The starting design is a 71-residue helical minibinder that rests its second and third helices against the target, the histidine phosphotransfer (Hpt) domain of a Desulfoluna signal transduction histidine kinase. Every structure and binding outcome here is computed, not measured.

Target: MDLKAIGEDLGLEESEFLEIVELFLETAEADITRLKQAIDGHDMQTLTEAAHSLKGSAGNLGFTEIYRLSKEIETAAREHTLDSLGPVLDSIETLKGDIQDALNAKTA

Starting design: SNEELERVFEEAKREGLSERETLKALQDANSDIVDELVAELDDESEEADERIIALQRALLKVIIELLRRLR

Folding the sequences together gives this model.
Amino acid sequence: MDLKAIGEDLGLEESEFLEIVELFLETAEADITRLKQAIDGHDMQTLTEAAHSLKGSAGNLGFTEIYRLSKEIETAAREHTLDSLGPVLDSIETLKGDIQDALNAKTA
Amino acid sequence: SNEELERVFEEAKREGLSERETLKALQDANSDIVDELVAELDDESEEADERIIALQRALLKVIIELLRRLR
């Protein structure tokens, strides 16, 4: 994960971009918690809303794979097909962890 | 759309929100603008996804320019 390159593509100084990445990670953590709770409770409305929120914030920063995985969850919620979402959510958490690790390396 | 982001920015300034709180408000408004485009397109192709992501990035640049006014 090359956070400097992503920020440069947006025309940002590194410190400015890292603030936005930090906010994304806070938002993503909350959305992932909502996704887990919605899956457990079969709450399609919350599942759709949390997936949509994560999709939007990931797309904002060019985290394309998280964007596509979130879209997959949103579609599954619309189709009421929840039984295959565990691996999708696991992938999102792994990618978020990679971003968090990259942020930590820049701010340590 | 820039008008909506400007309105949200001025309201955040008026309310005395921190820079982090202002950024959050602007990103939320950005998502609302994107949601309107998604609804109008009614298209889930990969090409539509790329256009949506491009719009999101363009709006983020506007947000960042607004935040620079605080500095």

The binder's L23, L60 and I64 cover a nonpolar patch formed by target L12, I20, L23 and L61. Nearby, binder R20, R68 and R71 pair with target glutamates, while binder E19 sits close to the target's own E19. Binder Q56 lies against target G59 and N60, and further along, binder D49 meets target Y67 and K71.

## Mutant 1

E19->R with R57->Q appears to improve predicted binding. On helix 2, the new arginine turns the like-charge encounter with target E19 into a salt bridge. On helix 3, Q57 keeps the contact with target L10 and adds L61 and G62. Either edit could be responsible, and both carry forward into the current lead.

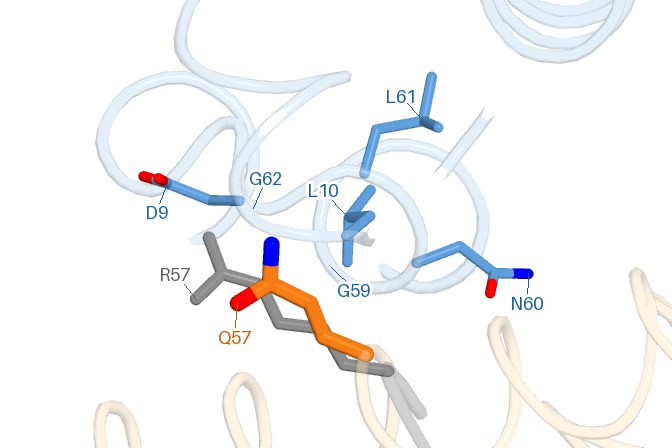
R57->Q near target L10, L61 and G62, with the old side chain gray, the new one orange and target residues blue. These views use one predicted model apiece and draw its polar contacts as dashes; a bond that most other predictions lack is treated as absent in the text.

## Mutant 2

The combination of R19->K, L23->A, E46->P and K61->E is a large predicted loss for binding. The binder cannot be placed reliably. Alanine may give up leucine's packing against target I20 and L23, and proline may disturb helix 3, but neither effect is isolated.

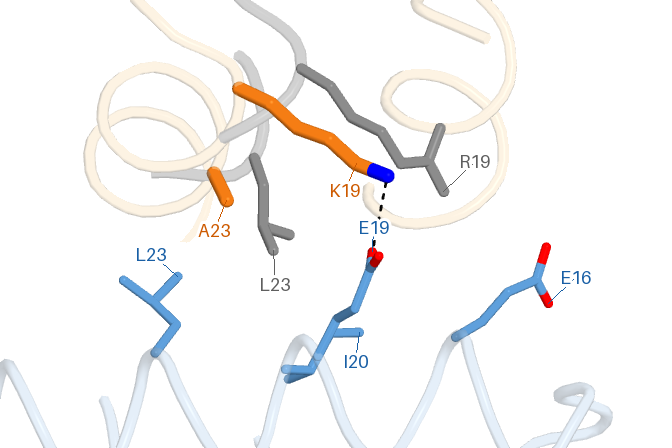
L23->A and R19->K, with target E19, I20 and L23.

## Mutant 3

E44->H with Q57->Y makes modelled binding weaker. In the loop before helix 3, position 44 loses its backbone hydrogen bond to target K71. The bulky Y57 still touches target L10 and G62 but no longer L61, and packing around target Y67 thins.

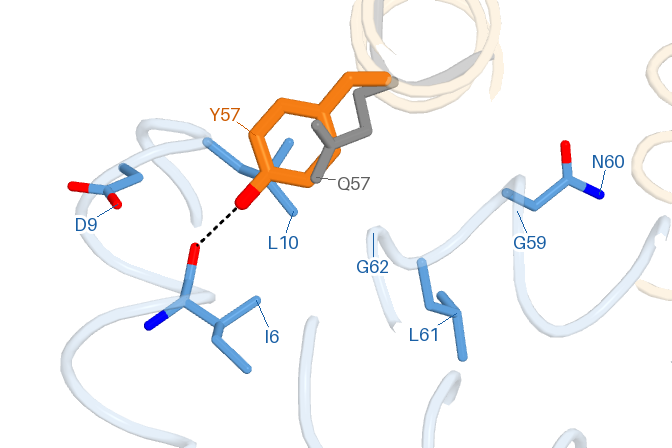
Q57->Y beside target L10, L61 and G62.

## Mutant 4

In terms of predicted binding, E44->N leaves the binder on par with the current lead, and is not kept. Asparagine preserves both the packing and the backbone hydrogen bond with target K71, suggesting that this loop position needs no negative charge.

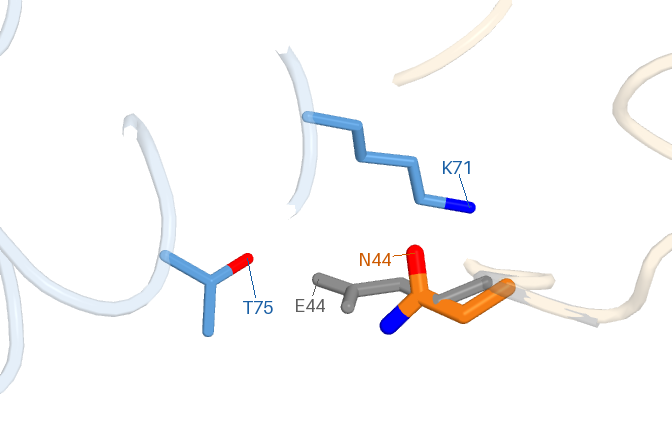
E44->N near target K71 and T75.

## Mutant 5

K24->A with R68->K appears to impair computed binding. Alanine only grazes target L23, where lysine's long stem rested. Near the end of helix 3, K68 loses arginine's salt bridge to target E16 and its hydrogen bond to the G11 backbone, despite having the same charge.

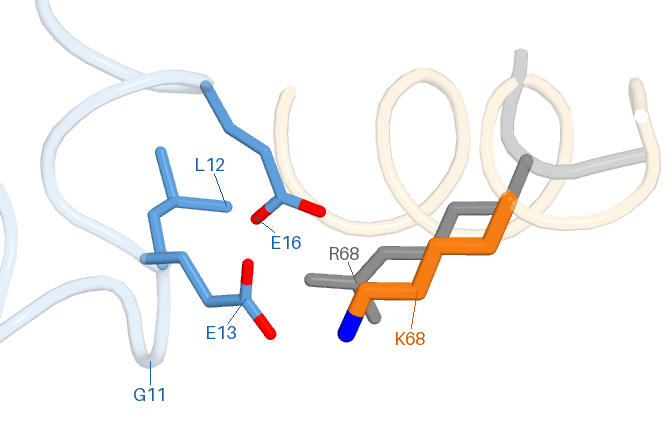
R68->K near target G11 and E16.

## Mutant 6

Q56->S is a large predicted gain for binding, and joins the current lead. Midway along helix 3, glutamine's hydrogen bond to the backbone of target G56 gives way to side-chain and backbone hydrogen bonds with target N60. Binder Q27, D49 and Q57 also gain hydrogen bonds, to target N60, Y67 and G59 respectively. A small polar residue plausibly lets the helix settle better against this glycine-rich surface.

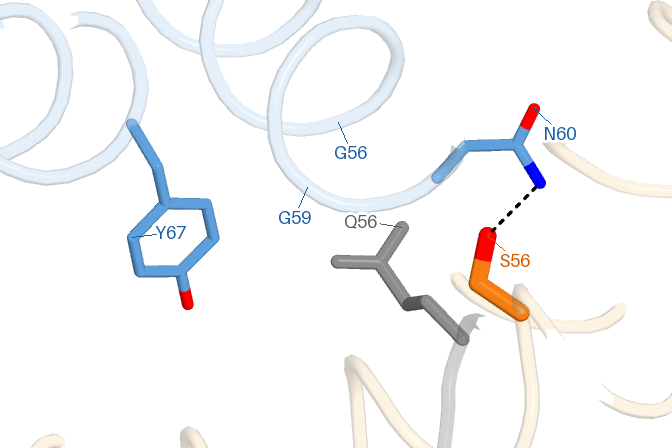
Q56->S facing target G56, G59 and N60.

## Mutant 7

E44->K with R68->A makes predicted binding much weaker. K44 keeps the backbone hydrogen bond to target K71 but loses the salt bridge to target R78, while A68 cannot pair with target E16. Charge pairs thus disappear from both ends of the interface.

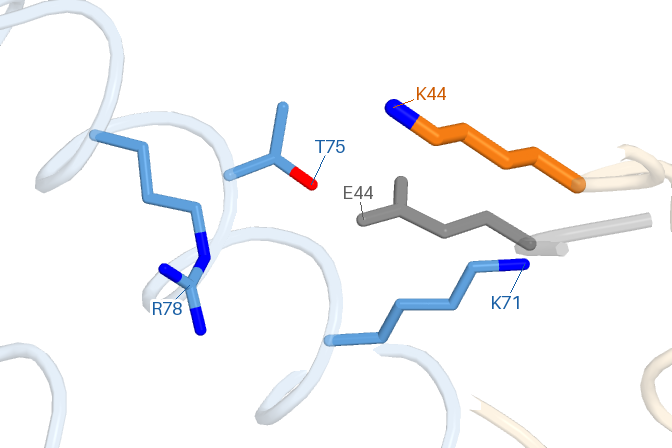
E44->K near target K71 and R78.

## Mutant 8

Together, L23->V, L60->V, I64->H and R68->G are expected to make the binder far inferior to the current lead. No dependable bound arrangement emerges. The edits alter the nonpolar side chains around target I20 and remove a partner for target E16, probably dismantling too much of that patch.

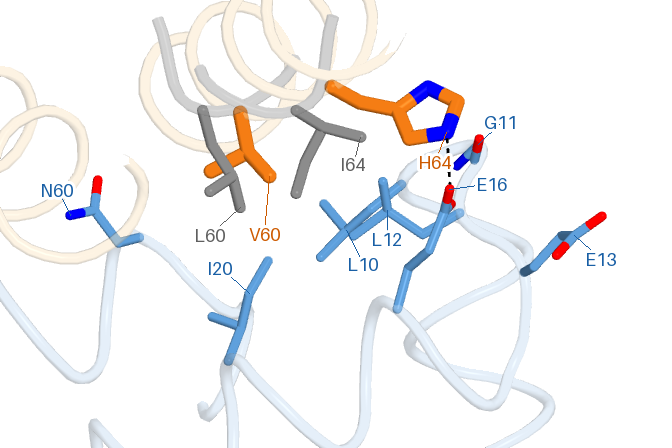
I64->H and L60->V, with target L12, E16 and I20.

## Mutant 9

R19->K with I53->E appears to impair modelled binding severely. The binder's position becomes uncertain, so only the old contacts offer clues. Binder I53 lies against target G59 and Y67, where burying a charge could be costly, and lysine may not reproduce arginine's pairing with target E19.

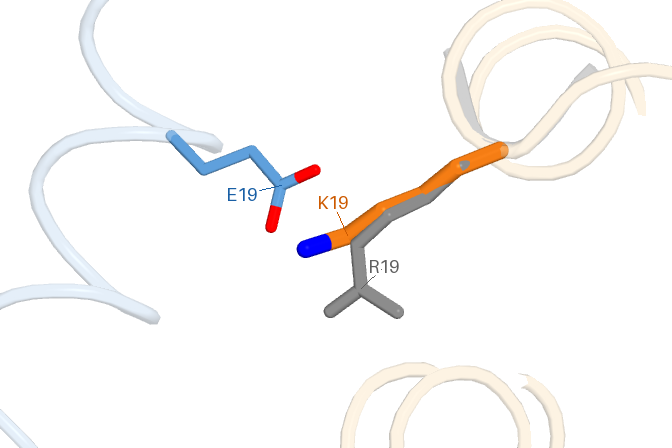
R19->K near target E19, with the mutant laid onto the earlier design's pose.

## Mutant 10

D32->V is a large loss for predicted binding. Neither residue at this helix 2 position steadily touches the target, so direct contacts do not explain the result. The effect may be indirect, since binder Q57 loses its contacts with target G59 and N60.

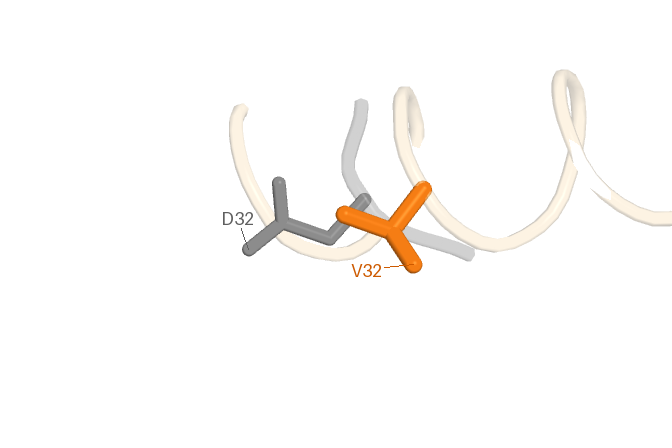
D32->V, with no target residue close enough to draw.

## Mutant 11

D49->M makes computed binding much weaker. Early in helix 3, aspartate hydrogen-bonds to target Y67 and forms a salt bridge with target K71. Methionine leans on target Y67 and R68 but supplies neither polar interaction, suggesting that packing alone is a poor substitute here.

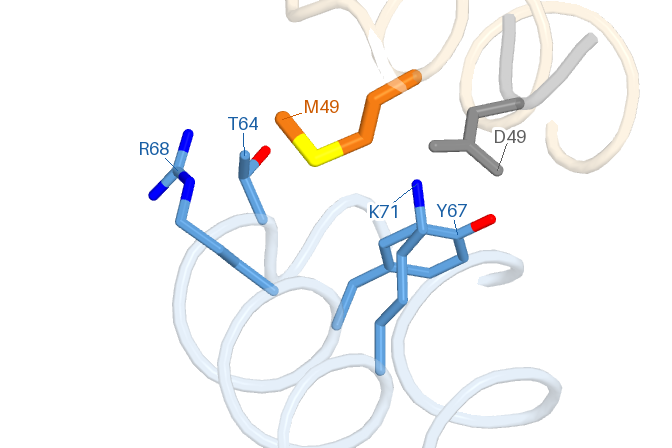
D49->M among target Y67, R68 and K71.

## Mutant 12

R20->K with Q57->R is predicted to leave the binder far inferior to the current lead. K20 retains the salt bridge to target E26 but stops touching target L23. R57 keeps target L10 while losing N60 and the hydrogen bond to the G59 backbone. Either loss could matter.

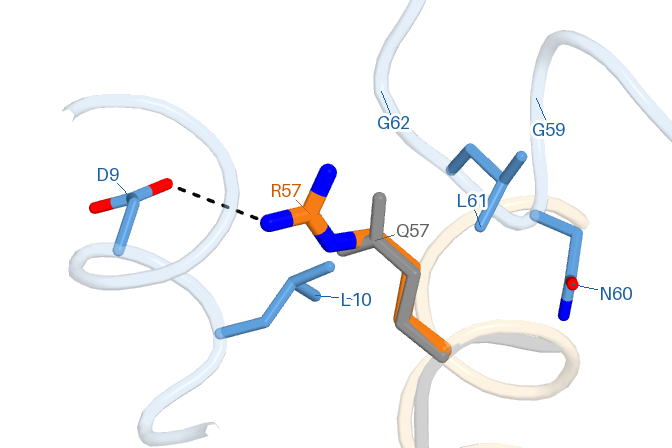
Q57->R near target L10, G59 and N60.

## Mutant 13

R20->N, I53->V, Q57->H and R68->H together appear to impair predicted binding greatly. The binder shifts, with V53 adding contacts to target G62 and T64, H57 hydrogen-bonding to target D9 and N60, and H68 to target E16. These apparently cannot offset the salt bridges lost at binder positions 19, 20 and 68.

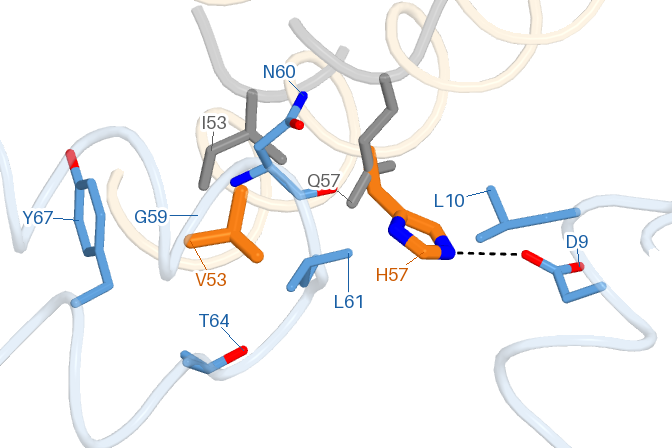
Q57->H and I53->V near target D9, N60, T64 and Y67.

## Mutant 14

S56->A with I64->V is a large computed loss for binding. Alanine lacks serine's hydroxyl, and the hydrogen bonds from binder positions 56 and 27 to target N60 vanish. The shorter V64 keeps target L12 but loses E16 and I20. This mutant alone cannot separate the two effects.

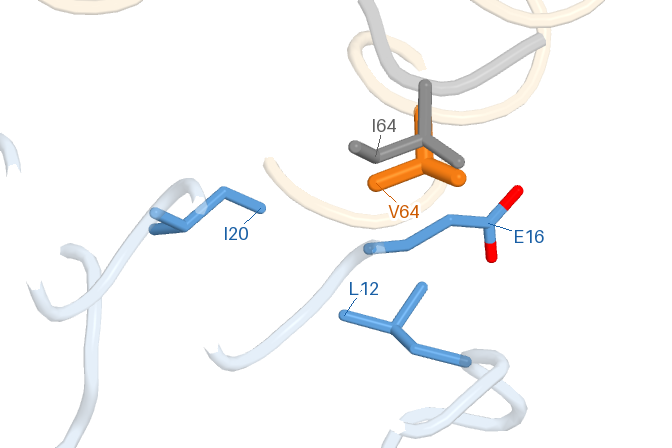
I64->V near target L12, E16 and I20.

## Mutant 15

S31->H, E44->D, E50->R and K61->R make predicted binding stronger, and all four enter the current lead. On helix 2, H31 reaches target S57 and N60, where serine had no lasting contact. D44 keeps the backbone hydrogen bond to target K71 but drops the salt bridge to R78. Binder R50 makes no steady contact, and R61 only brushes target L10. The histidine's added packing is a plausible contributor, though it is not tested alone.

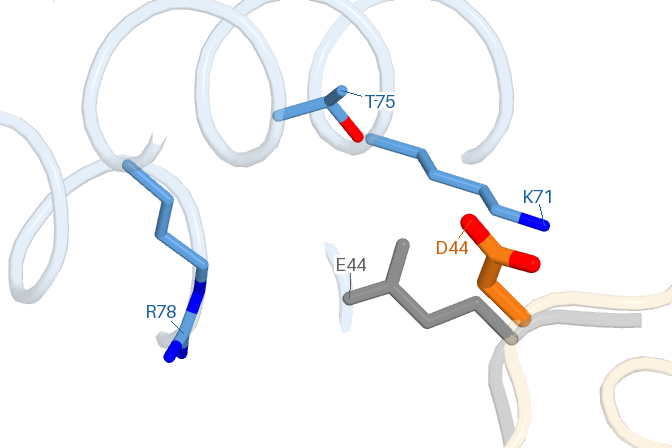
E44->D near target K71 and R78.

## Mutant 16

In modelled binding, Q57->T with R71->K makes the binder far inferior to the current lead. The short, branched threonine loses the hydrogen bond to the backbone of target G59 and scarcely reaches L10 or N60. At the binder's C-terminus, lysine fails to keep arginine's salt bridges with target E13 and E16.

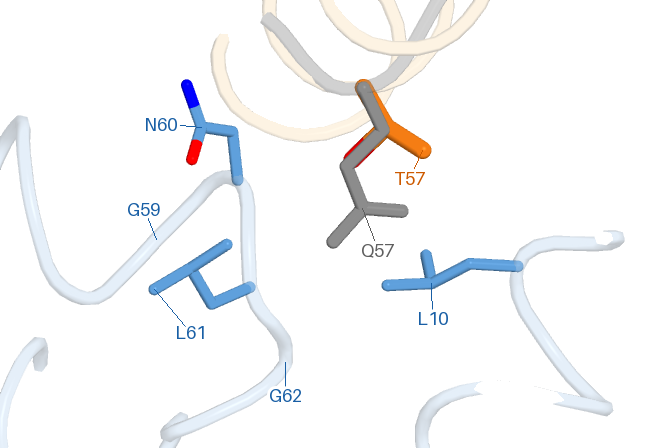
Q57->T near target L10, G59 and N60.

## Mutant 17

I64->V appears to have essentially no effect on predicted binding, and is not kept. Valine loses target I20 but retains L12 and E16, while binder L60 picks up target L12. This points toward S56->A as the main problem in mutant 14, although the two mutants start from different leads.

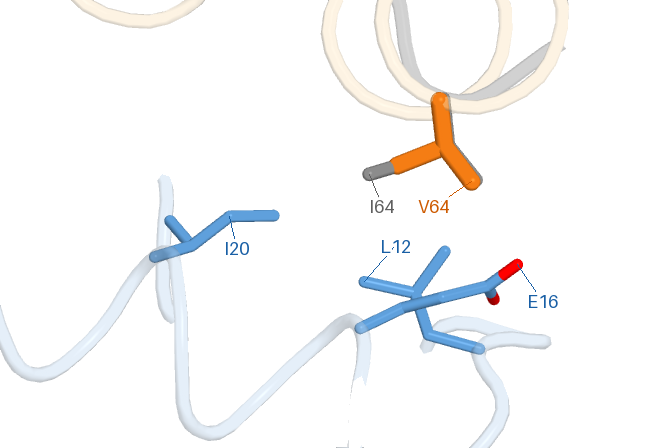
I64->V beside target L12, E16 and I20.

## The resulting design

The best design overall is mutant 15, predicted to bind far better than the start and modelled with a confident interface. It carries E19->R, S31->H, E44->D, E50->R, Q56->S, R57->Q and K61->R.

Final design: SNEELERVFEEAKREGLSRRETLKALQDANHDIVDELVAELDDDSEEADRRIIALSQALLRVIIELLRRLR

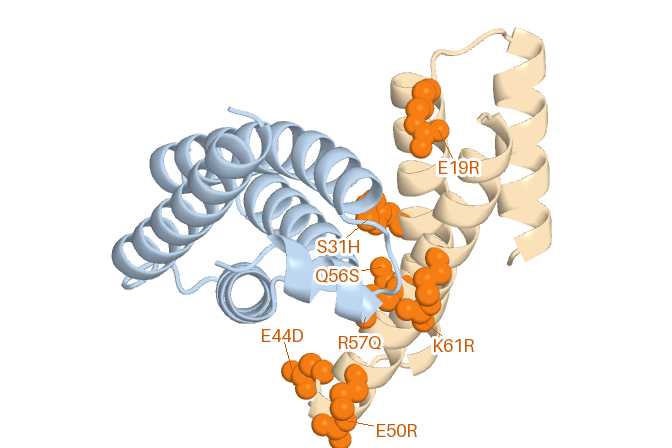
The whole final complex, with the target pale blue, the binder pale orange and side chains that differ from the start as orange spheres.

## What this target wants

The predictions most clearly favor two polar features on the binder, each supported by a single edit: a small serine at 56 to hydrogen-bond with target N60, and aspartate at 49 to engage target Y67 and K71. Binder Q27, H31 and Q57 complete the network around target N60.

Less directly, combined edits favor binder arginines at 19, 20, 68 and 71 facing the target's glutamates, and nonpolar side chains at 23, 53, 60 and 64. Binder position 64 tolerates valine, and 44 accepts glutamate, asparagine or aspartate, all of which keep its backbone hydrogen bond.

The predictions disfavor methionine at binder position 49 and valine at 32, even though the latter makes no steady target contact. They also suggest avoiding a charge at 53, replacements for Q57, and lysine in place of the interface arginines, although each of those changes is seen only alongside other edits.